The starting design is a 94-residue helical minibinder set against a DUF7079 domain-containing protein from Burkholderiaceae.

Target sequence: MLDGLSQNDREFIWEVMSEFFVDTEIDYDFEARRLGNFPREVLQEIFFREVAPVCGPNFLTPVPPIWLGFDAKLVKREINDLLARRKQSVARRLLCEANILFYRFWLRDTWKAVEAALERTLAAQGAKEPR

Starting design: SAFADLSGEERELLLLLLLEQFAYHFAIEAAERRRRGGEEDAEEEEKIIEALLSEAASYPDAIASFIDSIDDDEADVKDELRSYYDFGESYLSR

The two are predicted to dock like this:
Amino acid sequence: MLDGLSQNDREFIWEVMSEFFVDTEIDYDFEARRLGNFPREVLQEIFFREVAPVCGPNFLTPVPPIWLGFDAKLVKREINDLLARRKQSVARRLLCEANILFYRFWLRDTWKAVEAALERTLAAQGAKEPR
Amino acid sequence: SAFADLSGEERELLLLLLLEQFAYHFAIEAAERRRRGGEEDAEEEEKIIEALLSEAASYPDAIASFIDSIDDDEADVKDELRSYYDFGESYLSR
């Protein structure tokens, strides 16, 4: 699915998207502008299948531990571990797929905000996209 | 994709585990809403929790048998799934 994306691009996307999971005001337009060169479908898959399972737990506690920003090295390590673990057994695969579906619902409003910011960024660029 | 590779039985287990996971996290939210004085919203969430757990419980012991079958070398996965299941059993028996 994401095989056409370089590892550097994926890691950049992971770092940017982690900013949508902090417990403070999120500048959706700033972060979305950093993501504007990537297809919407690719971003949605990375958001729900890779970033949300790692960063989403920050939203499941009454007192989120991450309020200013995630450690980029930690996020990269945890996502790579997730991707490796889900291949190791049926149980790990089922838990990972359950988490993906859970966050598709639980974070639906977060994604709507991200998507709206991506659309604003595209509209501001105007000249780059065919109609 | 990993979902597309699942058997029909594995997809059924996924659905049941997902029902338990939703119930678990809705229950945490409902308890927080009650602490903050939002009883009407908490009561609505509690109806959802009951529906999810009742649906999962309408199947035979598939979830419990699956969790018990997980190798102890995978204790992290086993313990997480068990915590969802044990919560659901405790909730329905209260």

The binder's first helix lies along a largely hydrophobic target helix, from Leu94 to Trp106. Its third and fourth helices and the loop between them gather around target Ser89 to Leu95. Every structure and outcome here comes from computational prediction, not from measurement. Each variant is compared with the baseline, the best design up to that point.

## Histidine at 21

In p.Gln21His, the binder gives up a glutamine that hydrogen-bonds to target Asn99 and rests against Phe102. The replacement is computed to be strongly unfavorable. Histidine keeps both interactions, but binder Phe22 and His25 lose touch with target Trp106. A rigid ring here may disturb how the next turn of helix sits.

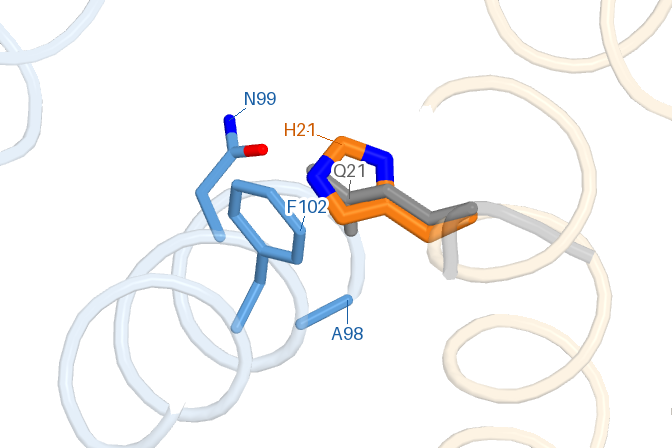
p.Gln21His beside target Ala98, Asn99 and Phe102, with the old side chain gray, the new one orange and target residues blue. In every panel, a dashed line is a polar contact in that particular model; the text follows the consensus of the predictions, so the two can differ.

## Positions 2 and 25

The variant p.Ala2Asn + p.His25Ile changes an alanine touching target Glu97 and a histidine nestled among target Leu60, Phe102 and Trp106. It is expected to be a much weaker binder. No reliable bound arrangement emerges, so neither replacement can be singled out.

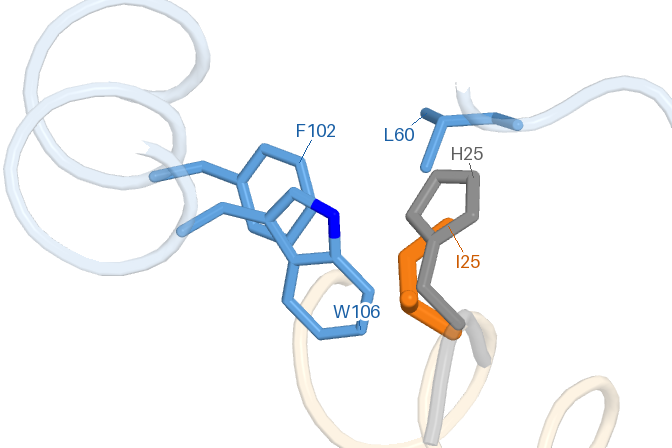
p.His25Ile with target Leu60, Phe102 and Trp106.

## Valine at 70

Binder Ile70 sits in a loop against target Ala91, and p.Ile70Val shortens it by one carbon. The predicted effect is neutral, and the baseline stays. Valine still reaches Ala91, suggesting that the extra carbon adds little.

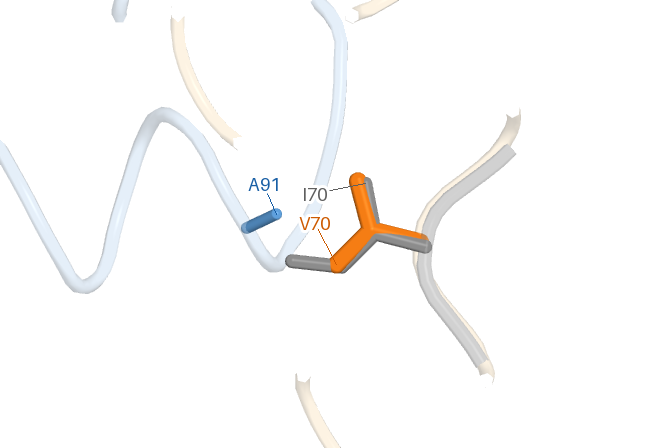
p.Ile70Val next to target Ala91.

## Lysine at 2

With p.Ala2Lys, a long, positive side chain takes over from the alanine beside target Glu97. This variant is predicted to bind far more weakly. Instead of pairing with the glutamate, the lysine lies against target Arg49. Like charges may be the problem, or the spot may simply suit a small residue.

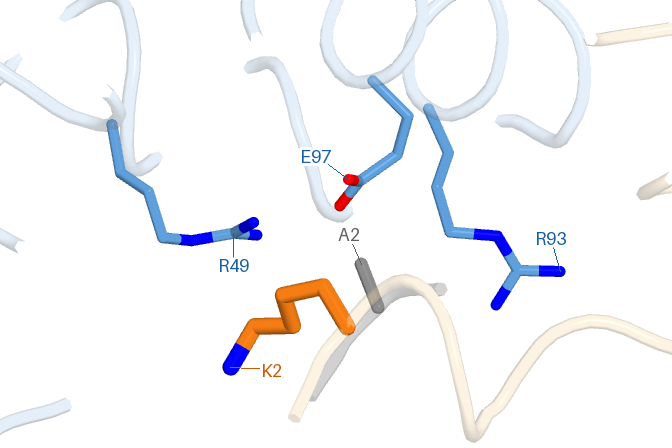
p.Ala2Lys among target Arg49, Arg93 and Glu97.

## Positions 25, 66 and 74

Next is p.His25Tyr + p.Phe66Leu + p.Glu74Asp. On the target, the histidine touches Leu60, Phe102 and Trp106, the phenylalanine covers Ala91 and Leu94, and the glutamate makes a hydrogen bond to Ser89 and a salt bridge with Arg92. The combination is computed to be highly unfavorable. Its placement on the target is uncertain, leaving the cause unresolved.

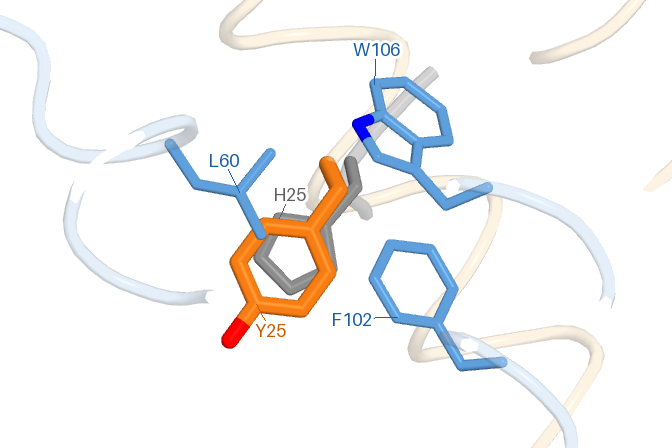
p.His25Tyr with target Leu60, Phe102 and Trp106.

## Glutamine at 22

The replacement p.Phe22Gln removes a binder ring that meets target Phe102, Phe105 and Trp106. A far weaker binder is expected, and no dependable complex is modelled. A flexible, polar amide is probably a poor substitute for a flat hydrophobic surface in this aromatic cluster.

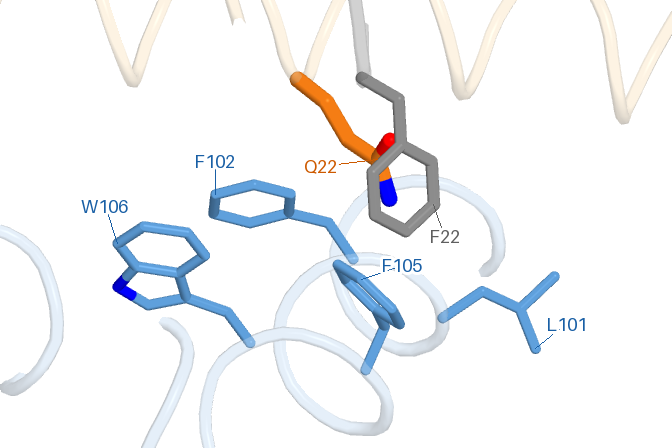
p.Phe22Gln facing target Leu101, Phe102, Phe105 and Trp106.

## Positions 21, 29 and 74

In p.Gln21Leu + p.Glu29Asp + p.Glu74Tyr, the outgoing residues contact target Asn99 and Phe102, Trp106, and Ser89 and Arg92, respectively. Binding is predicted to be much weaker, with no trustworthy docking. Leucine's side chain cannot hydrogen-bond and tyrosine lacks the charge for a salt bridge, but any of the three replacements could be responsible.

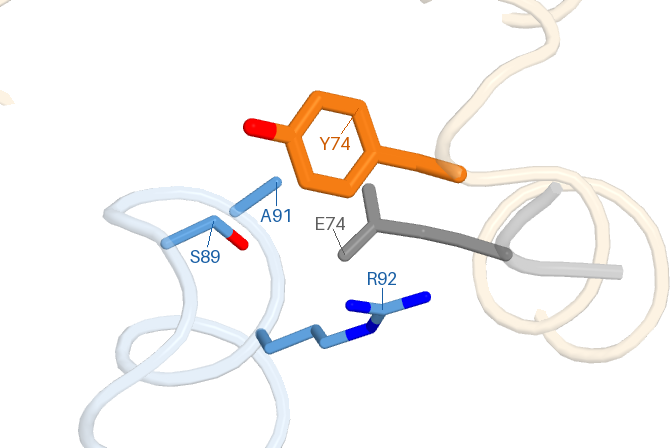
p.Glu74Tyr near target Ser89, Ala91 and Arg92.

## Phenylalanine at 25

On its own, p.His25Phe exchanges the ring lying against target Leu60, Phe102 and Trp106 for a nonpolar one. The exchange is computed to be unfavorable. Phenylalanine has the same neighbors, so the contacts do not explain the loss. Histidine's smaller size or polarity may matter.

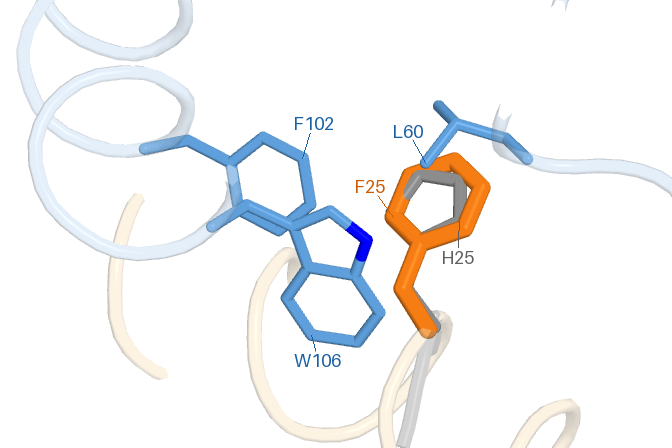
p.His25Phe among target Leu60, Phe102 and Trp106.

## Lysine at 21

The variant p.Gln21Lys revisits the glutamine that bonds to target Asn99 and leans on Phe102. It is predicted to bind more tightly and becomes the baseline. Lysine keeps both interactions and also lies against Asn99. Its flexible chain plausibly supplies packing while delivering a hydrogen-bond donor, with more freedom than histidine's ring allows.

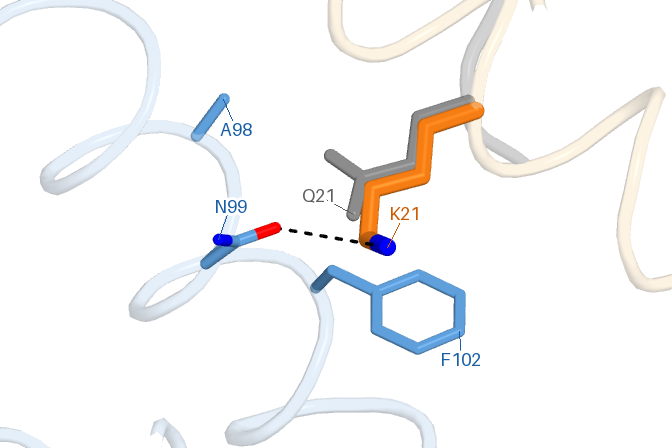
p.Gln21Lys beside target Ala98, Asn99 and Phe102.

## Positions 26 and 80

Binder Phe26 touches target Trp106, and binder Glu80 touches target Leu95. Changing both, p.Phe26Met + p.Glu80Ile is expected to give a weaker binder. The new residues keep those partners, although binder Leu18 slips away from target Ala98. Losing a ring beside the tryptophan could contribute, but the two effects cannot be separated.

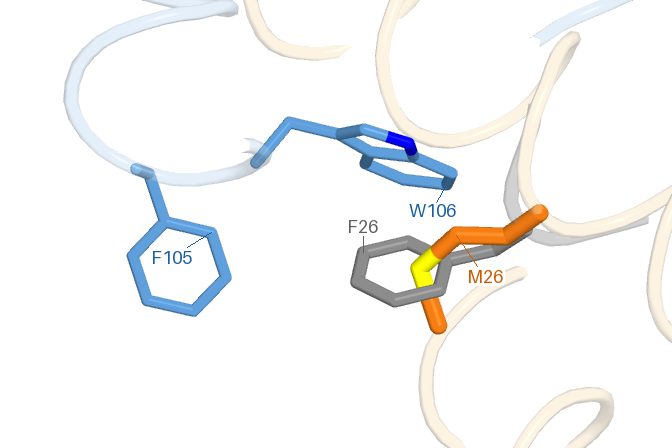
p.Phe26Met near target Phe105 and Trp106.

## Positions 10 and 66

The pair p.Glu10Arg + p.Phe66Met alters a glutamate now resting on target Val90 and the ring over target Ala91 and Leu94. It is computed to be very unfavorable, and the binder finds no convincing position. Repulsion from nearby target Arg93 and poorer hydrophobic packing are both possible causes.

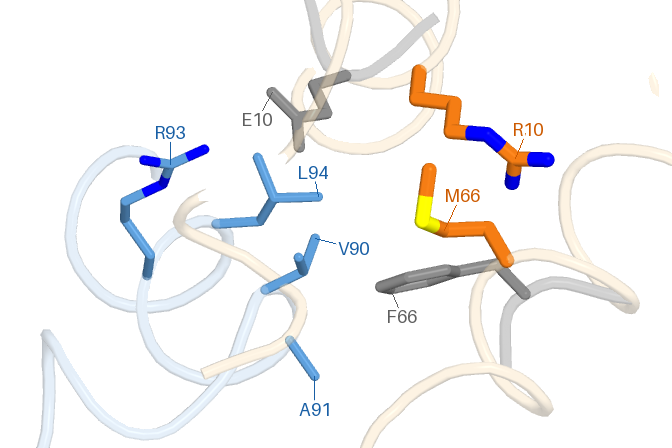
p.Phe66Met and p.Glu10Arg, with the variant overlaid on the earlier design's pose, near target Val90, Ala91, Arg93 and Leu94.

## Positions 20 and 26

In p.Glu20Leu + p.Phe26Tyr, the glutamate has no lasting contact with the target, while the phenylalanine meets target Trp106. The result is expected to be a stronger binder, and both replacements join the baseline. Tyrosine stays on Trp106, and leucine makes no consistent contact. Leucine might stabilize the helix, or tyrosine's hydroxyl might suit the interface edge, but the contacts reveal no cause.

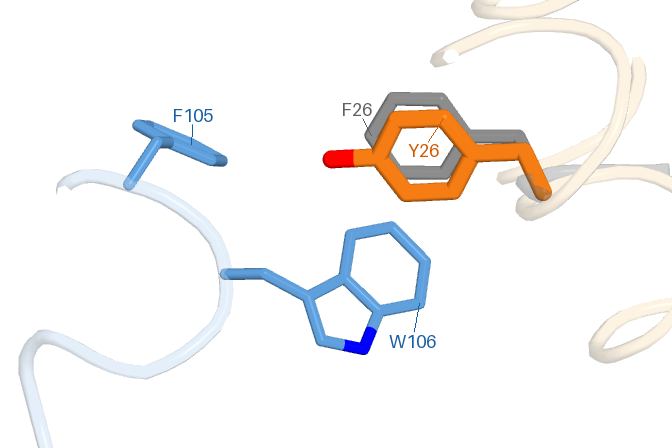
p.Phe26Tyr near target Phe105 and Trp106.

## Proline at 58

The replacement p.Ser58Pro falls in the binder's second helix, where serine does not steadily engage the target. Predicted binding is essentially unchanged, so the baseline stands. Proline also stays clear of the target, and binder Glu10 loses its contact with target Val90 at no evident cost.

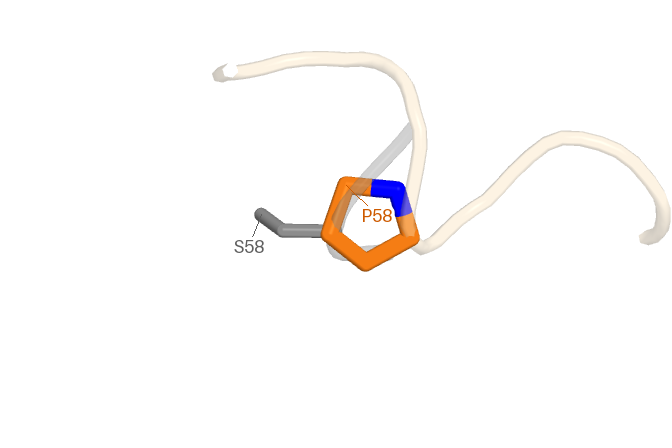
p.Ser58Pro, with no target residue close enough to draw.

## Positions 22, 26 and 80

The variant p.Phe22Val + p.Tyr26Phe + p.Glu80Tyr changes the ring against target Phe102, Phe105 and Trp106, the ring beside Trp106, and the glutamate on target Leu95. It is predicted to bind much more weakly.

Binder Val22 no longer reaches target Trp106, while binder Phe26 touches target Phe105 and Trp106, and binder Tyr80 stays on target Leu95. Contacts near the binder's N-terminus also shift. The smaller residue at 22 is a reasonable suspect, given the glutamine result, though it is not isolated here.

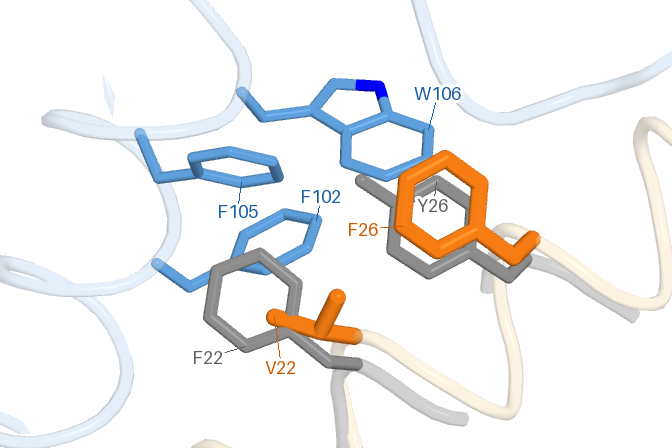
p.Phe22Val and p.Tyr26Phe facing target Phe102, Phe105 and Trp106.

## Positions 66, 70 and 77

All of p.Phe66Ala + p.Ile70Pro + p.Val77Ile surrounds target Ala91. The phenylalanine also covers target Val90 and Leu94, and the valine meets target Arg92 and Leu95. The set is computed to be strongly unfavorable.

Binder Ile77 keeps valine's partners, but Ala66 and Pro70 lose steady contact, and binder Glu74 loses its salt bridge to target Arg92. A new bridge from binder Asp5 to target Arg93 apparently cannot make up for uncovering this hydrophobic patch.

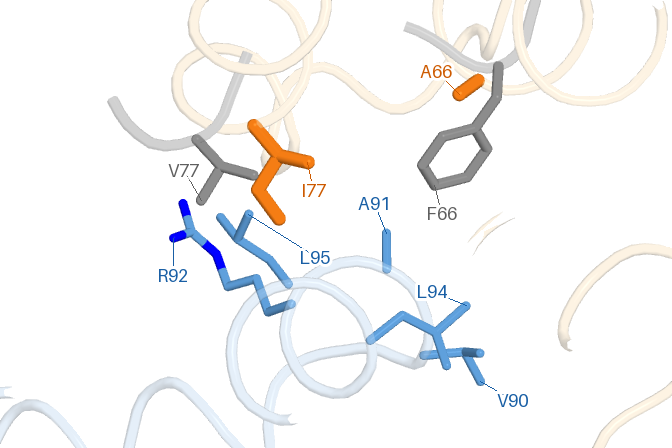
p.Val77Ile and p.Phe66Ala around target Val90, Ala91, Arg92, Leu94 and Leu95.

## Positions 6, 17 and 29

With p.Leu6Trp + p.Leu17Thr + p.Glu29Trp, the outgoing residues touch target Arg93 and Leu94, Leu94, and Trp106, respectively. The variant is expected to bind about as well as the baseline and is not carried forward.

The new residues keep those partners and reach further: binder Trp6 to target Glu97, binder Thr17 to target Ala98, and binder Trp29 to target Thr61 and Pro62. Meanwhile binder Leu14 leaves target Leu94 and binder His25 leaves target Trp106. Gains at the edges may be offset by losses in the middle.

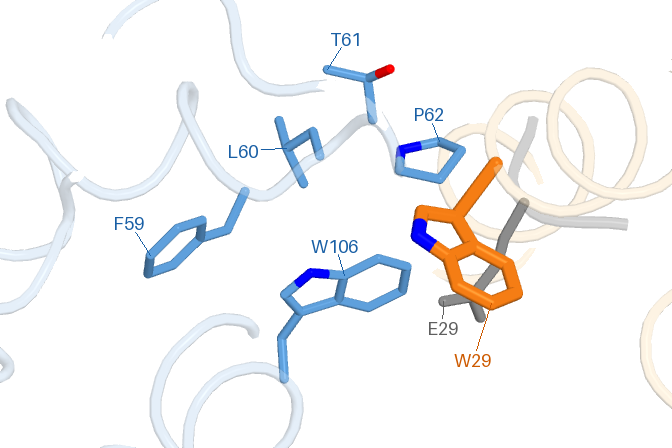
p.Glu29Trp near target Leu60, Thr61, Pro62 and Trp106.

## Positions 10, 66 and 76

The variant p.Glu10Gln + p.Phe66Tyr + p.Asp76Glu replaces the glutamate on target Val90, the ring over target Val90, Ala91 and Leu94, and an aspartate forming salt bridges with target Arg85 and Arg92. Far weaker binding is predicted.

Binder Gln10 holds its contact, but Tyr66 only grazes its patch and Glu76 makes no stable contact. Although the causes are entangled, an added hydroxyl or a longer acid may be enough to spoil a close fit.

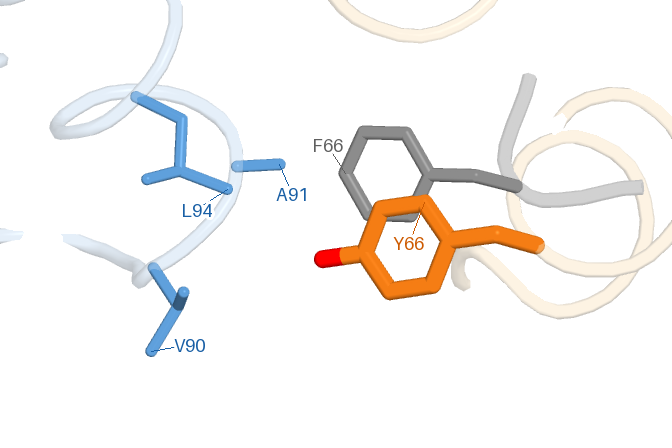
p.Phe66Tyr over target Val90, Ala91 and Leu94.

## Positions 17, 29 and 80

In p.Leu17Ile + p.Glu29Arg + p.Glu80Gln, the old side chains lie against target Leu94, Trp106 and Leu95, respectively. The combination is computed to be favorable and becomes the baseline.

Binder Ile17 moves to target Ala98, while Arg29 and Gln80 keep their predecessors' partners. Arginine can interact well with a tryptophan ring, and removing negative charge may suit an acidic binder facing hydrophobic residues. None of the three can be credited individually.

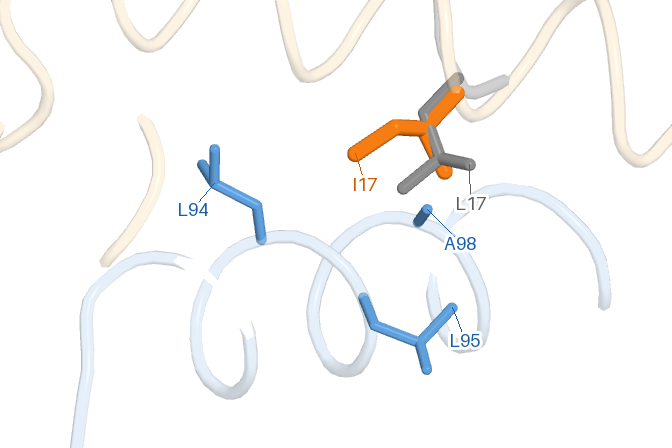
p.Leu17Ile beside target Leu94, Leu95 and Ala98.

## Phenylalanine at 21

The replacement p.Lys21Phe removes the lysine that hydrogen-bonds to target Asn99 and lies against Asn99 and Phe102. This variant is expected to be a weaker binder. The ring spreads across target Leu95, Ala98, Asn99 and Phe102, but the hydrogen bond disappears, as does a salt bridge between binder Glu10 and target Arg93. Together with the histidine result, this suggests that the site prefers a flexible donor to a ring.

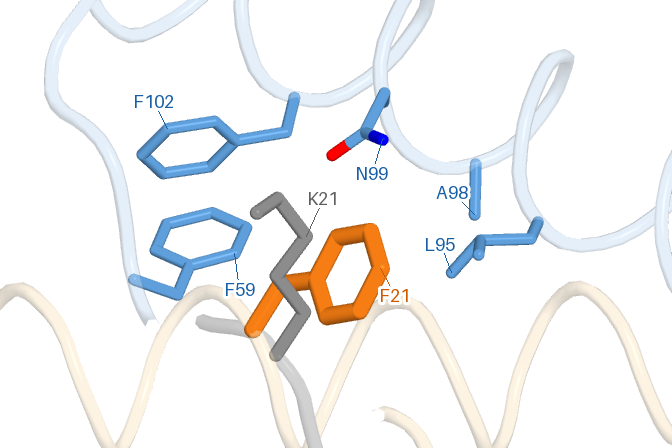
p.Lys21Phe among target Phe59, Leu95, Ala98, Asn99 and Phe102.

## The resulting design

The best design overall carries p.Leu17Ile + p.Glu20Leu + p.Gln21Lys + p.Phe26Tyr + p.Glu29Arg + p.Glu80Gln. It is predicted to bind far more tightly than the starting design, and its interface is modelled with confidence.

Final design: SAFADLSGEERELLLLILLLKFAYHYAIRAAERRRRGGEEDAEEEEKIIEALLSEAASYPDAIASFIDSIDDDEADVKDQLRSYYDFGESYLSR

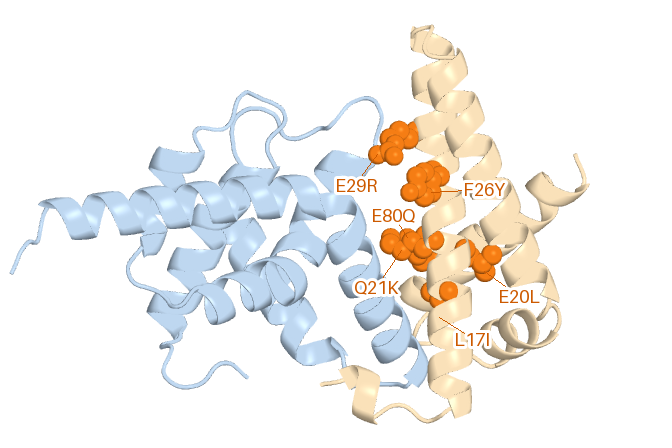
The whole final complex, with the target pale blue, the binder pale orange and side chains that differ from the start as orange spheres.

## What this target wants

The predictions favor hydrophobic coverage of the target helix, with binder Leu6, Leu13, Leu14, Ile17 and Leu18 running along target Leu94, Ala98 and Leu101. Around target Phe102, Phe105 and Trp106, they favor phenylalanine at binder position 22 and histidine at 25. Position 21 does best with lysine, a flexible hydrogen-bond donor for target Asn99. Tyrosine at 26, arginine at 29 and glutamine at 80 belong to the favored design, though each arrived alongside other replacements.

Around target Ala91, the predictions favor keeping binder Phe66, supported by Val77 and either isoleucine or valine at 70. Every variant that changes Phe66 fares much worse, although always with other replacements present. Binder Glu10, Glu74 and Asp76 supply acidic partners for target Arg93, Arg92 and Arg85.

The predictions argue against rings at 21, glutamine at 22, phenylalanine at 25 and lysine in place of the small Ala2. Bulky side chains that reach more of the target bring no computed gain in the variants where central packing or a hydrogen bond is lost.